# Fitting an antibody Fv to a basic face of a HicA toxin

This site on a bacterial HicA family toxin, from a type II toxin-antitoxin system, poses a problem of charge. Its strands and loops carry long, flexible arginine and lysine side chains beside an exposed isoleucine and a helix bearing a tyrosine. A binder must cover the nonpolar patches while compensating the charged groups for the water they lose.

Target sequence: MGKYQKLLSSILSGRSDANIEFDELCRLLERLGFEQRVRGSHHIFRKSGVHERPNLQSTGGKAKPYQVKQVREIITRYKLSE

Starting Fv: VH: EVTLKESGPALVKPTQTLTLTCTFSGFSLTADEMGDGWIRQPPGKALEWLANIEGTDDKKYNPSLKNRLTISKDTSKNQVVLTMTNMDPVDTATYYCARLLEKIIDVWGQGTMVTVSS VL: DIQMTQSPSSLSASVGDRVTITCLASEDIDGFLAWYQQKPGKAPKLLIYAADTLQSGVPSRFSGSGSGTDYTLTISSLQPEDFATYYCQQIDFSAYTFGGGTKVEIK

All structures and binding effects here are computed rather than measured, and may be mistaken. Numbering is sequential along each chain. Antibody residues are labeled heavy or light; all others belong to the target.

## Step 1: heavy Gly55 to Trp

Heavy Gly55, in CDR-H2, only grazes Tyr66. Against the target, the Trp form is predicted to perform far worse than the starting design. No reliable pose emerges, possibly because the loop needs glycine's flexibility or lacks room for an indole.

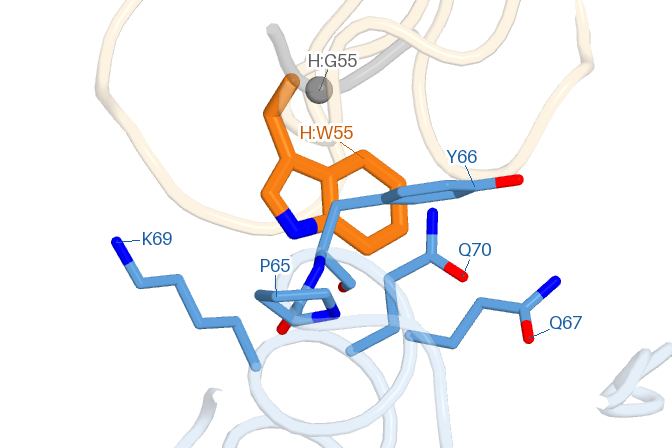
Heavy Gly55 to Trp laid onto the earlier pose near Tyr66 and Gln70, with the old side chain gray, the new one orange and target residues blue. These views use one predicted model apiece and draw its polar contacts as dashes; a bond that most other predictions lack is treated as absent in the text.

## Step 2: light Gly31 to Leu

Light Gly31, in CDR-L1, brushes Arg53. When Leu is modeled there, the complex is greatly destabilized. Its arrangement becomes uncertain, and crowding near Arg53 is a plausible cause.

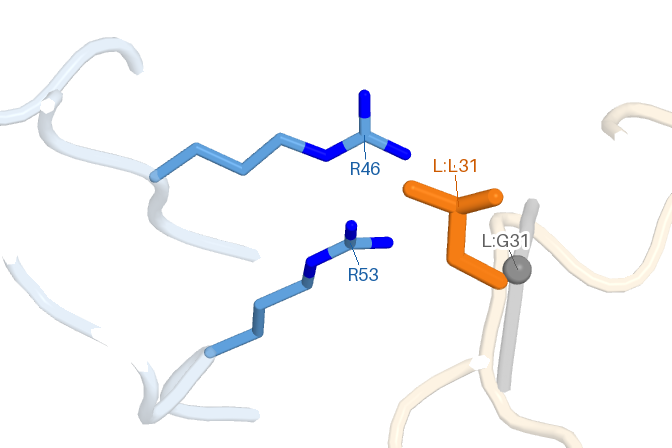
Light Gly31 to Leu on the earlier pose, beside Arg46 and Arg53.

## Step 3: heavy Thr56 to Asp

Heavy Thr56, in CDR-H2, has no lasting target contact. The computed call on Asp is strongly favorable, and the mutation is carried forward. The new carboxylate forms a salt bridge with Lys64, which likely drives the gain. Nearby, heavy Asp32 settles against Pro65, and heavy Glu33 trades an approach to the like-charged Glu73 for packing on Tyr66, although CDR-H2 gives up some contact with that tyrosine.

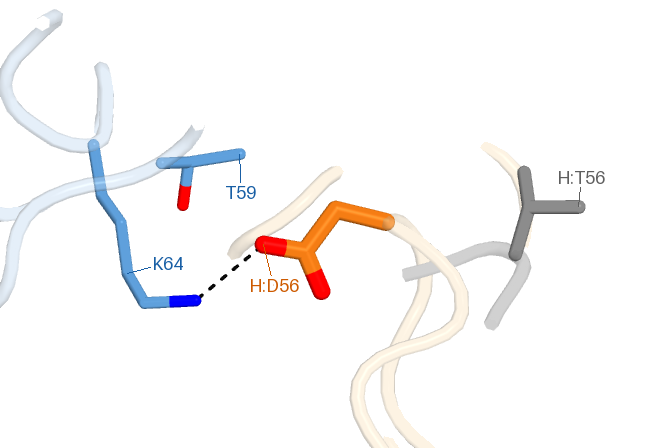
Heavy Thr56 to Asp near Thr59 and Lys64, with the old binder laid onto the new pose.

## Step 4: light Asp30 to Ser and light Phe32 to Tyr

In CDR-L1, light Asp30 pairs with Arg37, Arg39 and Arg46 and touches Ile44, while light Phe32 lies against Ile44, Arg53 and Asn55. This form is predicted to perform far worse than the best design so far. It has no dependable pose. Either the lost charge or a hydroxyl forced into a packed spot could be responsible.

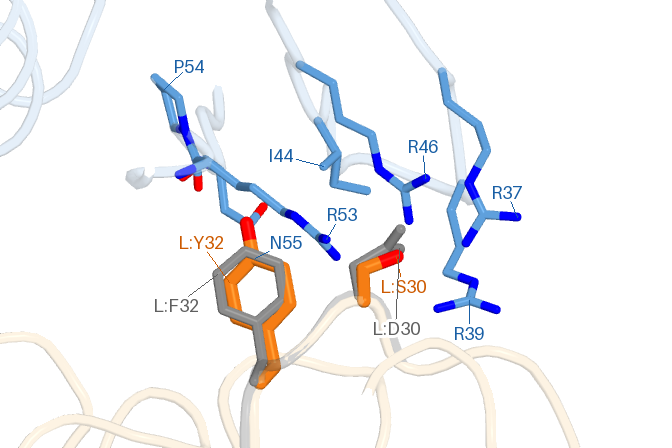
Light Asp30 to Ser and light Phe32 to Tyr on the earlier pose, among Arg37, Ile44, Arg46 and Arg53.

## Step 5: heavy Asp32 to Met, heavy Asp56 to Asn and light Phe32 to Leu

Heavy Asp32, in CDR-H1, rests on Pro65 and Tyr66 and hydrogen bonds to the latter's backbone. Heavy Asp56 pairs with Lys64, and light Phe32 covers Ile44, Arg53 and Asn55. Modeling these mutations together severely destabilizes the complex. No clear pose remains, and the cost of removing the acids cannot be separated from that of losing the ring.

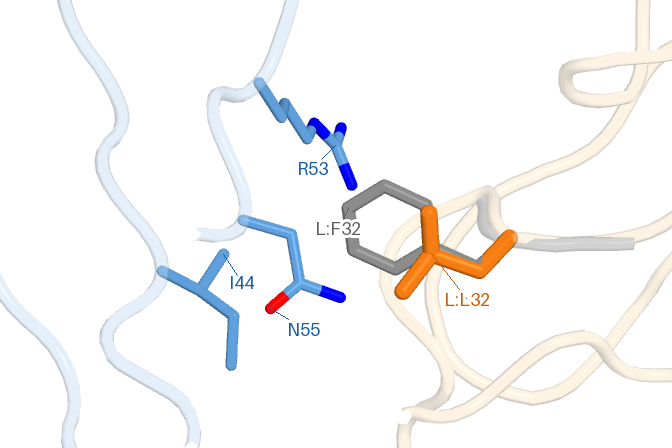
Light Phe32 to Leu on the earlier pose, against Ile44, Arg53 and Asn55.

## Step 6: heavy Asp32 to Ser and heavy Lys60 to Tyr

Heavy Asp32 still sits on Pro65 and Tyr66, while heavy Lys60, in CDR-H2, scarcely reaches Gln57. The predicted effect on binding is favorable, and both mutations are kept. Heavy Ser32 fits against Lys64 and Tyr66, heavy Tyr60 hydrogen bonds to Gln57, and light Ser94 gains hydrogen bonding to His42. Replacing a cation with a neutral hydrogen bond partner may suit this basic surface, though neither mutation is tested alone.

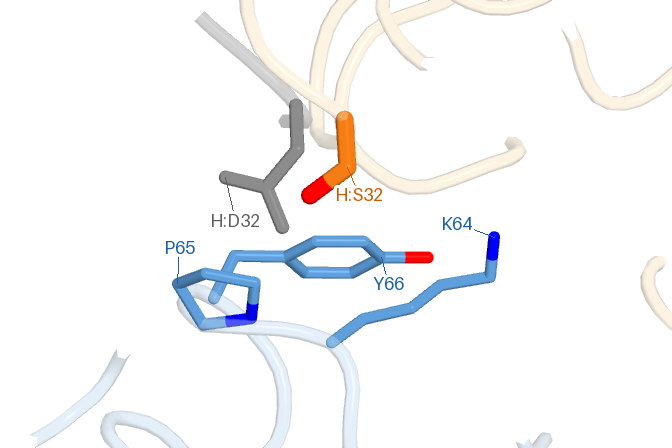
Heavy Asp32 to Ser beside Lys64, Pro65 and Tyr66.

## Step 7: heavy Ser32 to Asp and light Ile91 to Tyr

Heavy Ser32 contacts Lys64 and Tyr66; light Ile91, in CDR-L3, has no consistent target partner. The variant is expected to bind far more weakly than the best design so far. Heavy Asp32 recovers its earlier contacts and light Tyr91 finds none, while light Phe93 leaves Ile44 and light Ile2 leaves Arg39. This suggests a disturbed light chain fit, but either mutation could contribute.

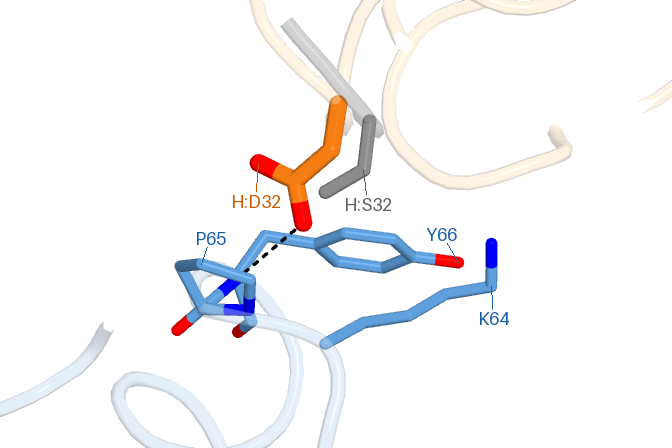
Heavy Ser32 to Asp beside Lys64, Pro65 and Tyr66.

## Step 8: heavy Lys103 to Thr, light Asp30 to Trp and light Asp52 to His

Heavy Lys103 (CDR-H3) hydrogen bonds to Gln57, and light Asp52 (CDR-L2) to His51. Light Asp30 now bridges Arg37, Arg46 and Arg53. With these mutations, the modeled complex is much less stable. Light Trp30 spreads over Ile44 and its surroundings, but the salt bridges and those hydrogen bonds vanish, along with the bonding of light Ser94 to His42. Broader packing apparently cannot repay the polar losses.

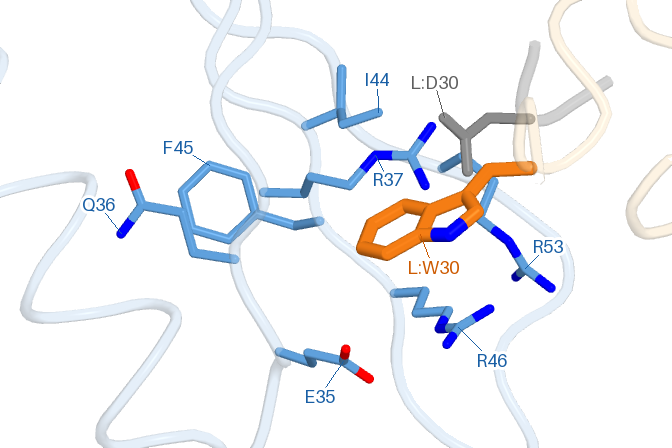
Light Asp30 to Trp among Glu35, Arg37, Ile44, Phe45, Arg46 and Arg53.

## Step 9: heavy Asp58 to Tyr, light Asp28 to Leu and light Phe32 to Arg

Heavy Asp58 (CDR-H2) engages Thr59 and Lys64, and light Asp28 (CDR-L1) holds Arg46 and the Arg37 backbone. Light Phe32 lies on Ile44, Arg53 and Asn55. The computed verdict is strongly unfavorable. The Fv cannot be placed reliably, plausibly because it loses acids and gains a cation opposite a positive surface.

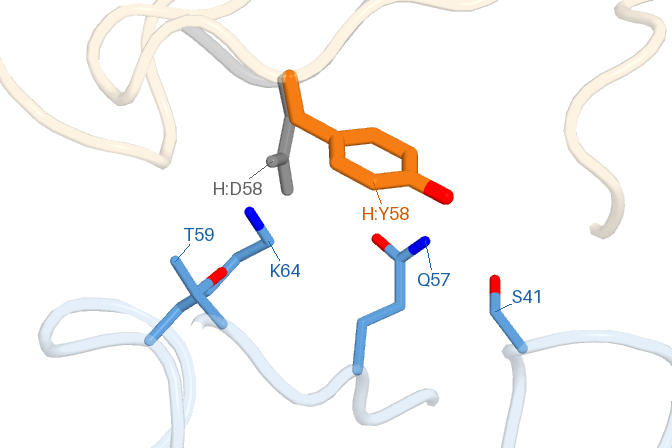
Heavy Asp58 to Tyr on the earlier pose, near Gln57, Thr59 and Lys64.

## Step 10: light Ile91 to Tyr and light Phe93 to Asp

Light Ile91 makes no steady contact, while its CDR-L3 neighbor light Phe93 leans on Arg39 and Ile44. This form is predicted to perform worse than the best design so far. Light Tyr91 stays off the target, and light Asp93 touches Arg39 without a salt bridge. Light Asp92 pairs with Arg39 instead and releases Asn55. The new pairing seems too little to offset the losses at Ile44 and Asn55.

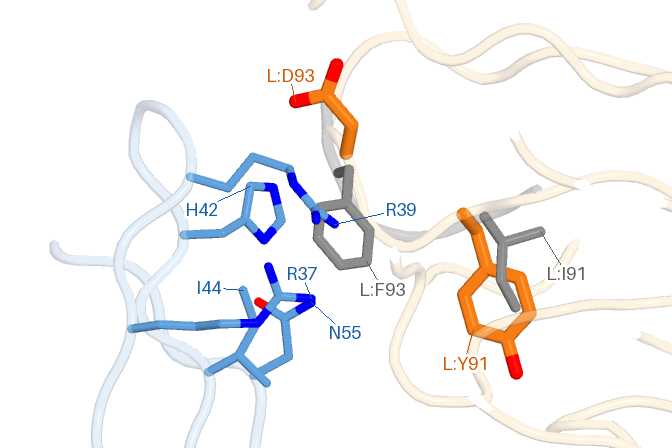
Light Phe93 to Asp and light Ile91 to Tyr near Arg39, Ile44 and Asn55.

## Step 11: light Phe93 to Asp

Here only light Phe93, the ring on Arg39 and Ile44, is replaced. When Asp is modeled, the complex is sharply destabilized. There is no trustworthy pose to inspect, but comparison with step 10 suggests that light Tyr91 softens the loss of the ring, for reasons the contacts do not reveal.

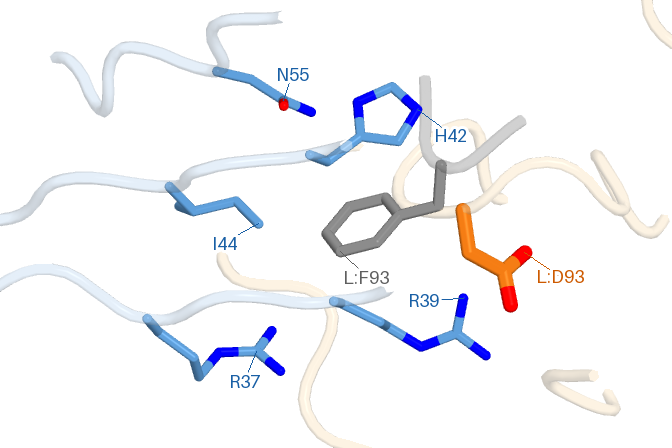
Light Phe93 to Asp on the earlier pose, near Arg39 and Ile44.

## Step 12: heavy Glu54 to Gln

Heavy Glu54, in CDR-H2, forms a salt bridge with Lys64. The predicted call on Gln is unfavorable. The amide finds no stable partner, and heavy Tyr60 loses its hydrogen bond to Gln57. Since the side chain hardly changes size, the charge is probably what matters.

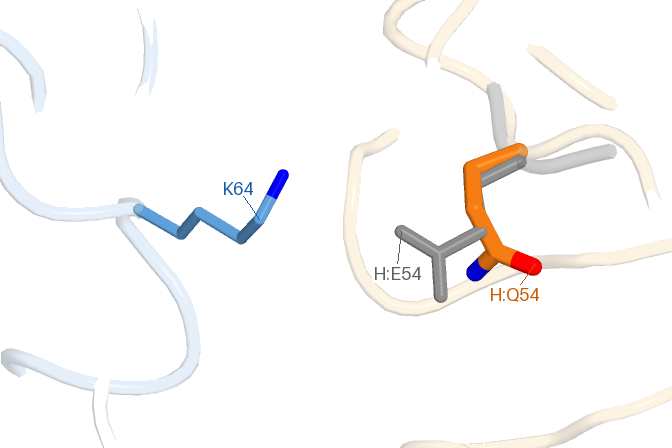
Heavy Glu54 to Gln beside Lys64.

## Step 13: heavy Ser32 to Thr, heavy Asp58 to Ser and light Phe93 to Arg

Heavy Ser32 touches Lys64 and Tyr66, heavy Asp58 bonds to Thr59 and Lys64, and light Phe93 covers Arg39 and Ile44. The variant is computed to fare far worse than the best design so far. Its pose is unresolved. Repulsion from Arg39 and weaker pairing with Lys64 are both possible causes.

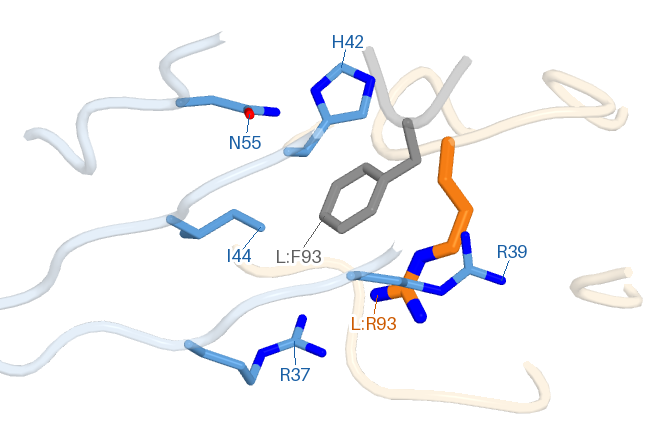
Light Phe93 to Arg on the earlier pose, near Arg37, Arg39 and Ile44.

## Step 14: light Ile91 to Tyr, light Asp92 to Val and light Phe93 to Asp

Light Ile91 lacks a steady partner, light Asp92 hydrogen bonds to Asn55, and light Phe93 rests on Arg39 and Ile44. Modeled together, the mutations stabilize the complex, and all are carried forward. Light Tyr91 skims Asn55, light Val92 makes backbone hydrogen bonds to His42 and Asn55, and light Asp93 forms a salt bridge with Arg39.

Only light Asp92 to Val separates this variant from step 10, so it accounts for the difference in this background. Valine may steady the backbone through its branching, or simply remove an acid that competes for Arg39.

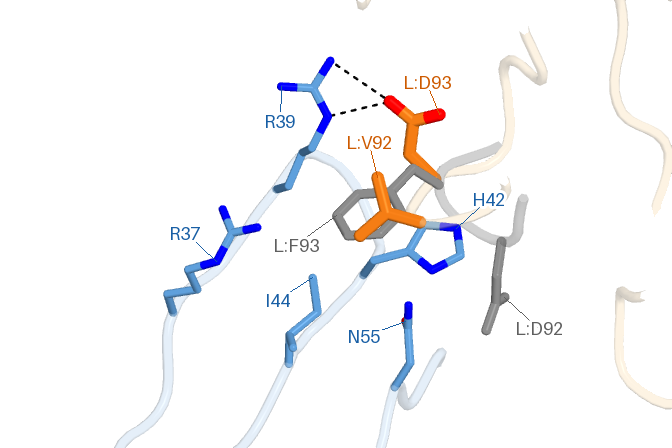
Light Phe93 to Asp and light Asp92 to Val near Arg39, His42 and Asn55.

## Step 15: heavy Tyr60 to Arg, heavy Lys103 to Asp and light Asp30 to Ala

Heavy Tyr60 and heavy Lys103 both hydrogen bond to Gln57, the lysine lying near the like-charged Lys64. Light Asp30 pairs with Arg37, Arg46 and Arg53. The predicted effect is strongly unfavorable. No convincing pose results. Any relief near Lys64 is presumably outweighed by changes at Gln57 or the arginine cluster.

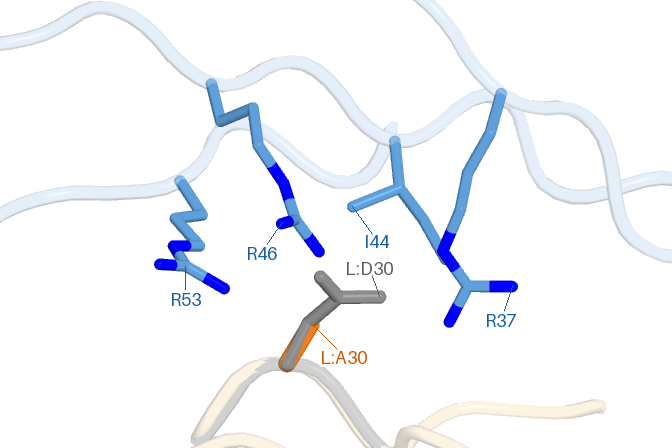
Light Asp30 to Ala on the earlier pose, among Arg37, Ile44, Arg46 and Arg53.

## Step 16: light Ser94 to Pro

Light Ser94, in CDR-L3, hydrogen bonds to His42 and Gln57, and also holds His42 through its backbone. The Pro form is predicted to perform far worse than the best design so far. Proline hardly meets His42, and light Val92 loses its backbone bonds too, despite some added CDR-H2 packing. Lacking both a hydroxyl and an amide hydrogen, proline probably cannot sustain this network.

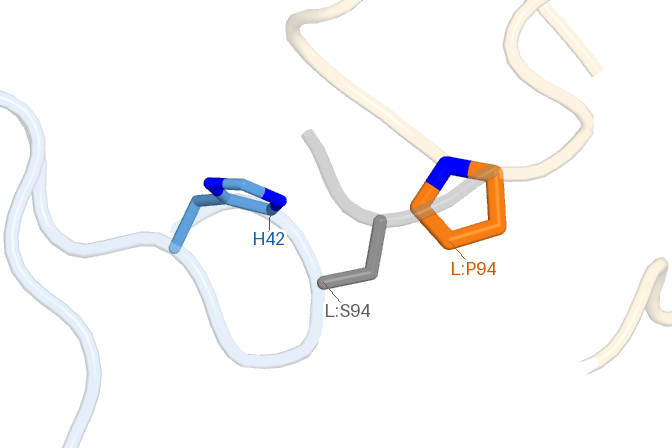
Light Ser94 to Pro beside His42, with the old binder laid onto the new pose.

## The resulting design and what the site favors

The best design overall comes from step 14 and is predicted, with a confidently modeled interface, to bind far better than the start. It carries heavy Asp32 to Ser, heavy Thr56 to Asp, heavy Lys60 to Tyr, light Ile91 to Tyr, light Asp92 to Val and light Phe93 to Asp.

Final Fv: VH: EVTLKESGPALVKPTQTLTLTCTFSGFSLTASEMGDGWIRQPPGKALEWLANIEGDDDKYYNPSLKNRLTISKDTSKNQVVLTMTNMDPVDTATYYCARLLEKIIDVWGQGTMVTVSS VL: DIQMTQSPSSLSASVGDRVTITCLASEDIDGFLAWYQQKPGKAPKLLIYAADTLQSGVPSRFSGSGSGTDYTLTISSLQPEDFATYYCQQYVDSAYTFGGGTKVEIK

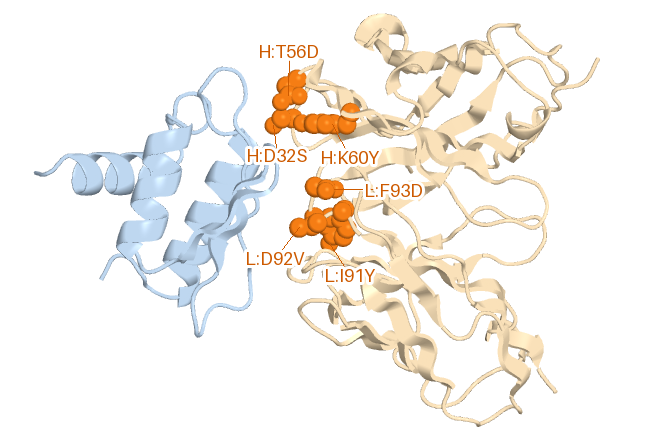
The whole final complex, with the target pale blue, the binder pale orange and side chains that differ from the start as orange spheres.

The predictions favor an acidic patch on each chain. Heavy Glu54, heavy Asp56 and heavy Asp58 surround Lys64, with single mutations supporting the first two. Light Glu27, light Asp28 and light Asp30 meet the strand arginines, with the ring of light Phe32 alongside. Every replacement of light Asp30 or light Phe32 fares badly, though always in company with other mutations.

Around these patches, the preferred design places a small heavy Ser32 against Tyr66 and offers Gln57 hydrogen bonds from heavy Tyr60 and heavy Lys103. Light Val92 and light Ser94 tie CDR-L3 to the His42 and Asn55 region. An acid at light position 93 is favored only alongside light Tyr91 and light Val92; in the other settings tried, the design with Phe does better.

The models argue against bulky replacements for heavy Gly55 or light Gly31, proline at light position 94, and combinations that strip salt-bridging acids or add arginine opposite this basic face.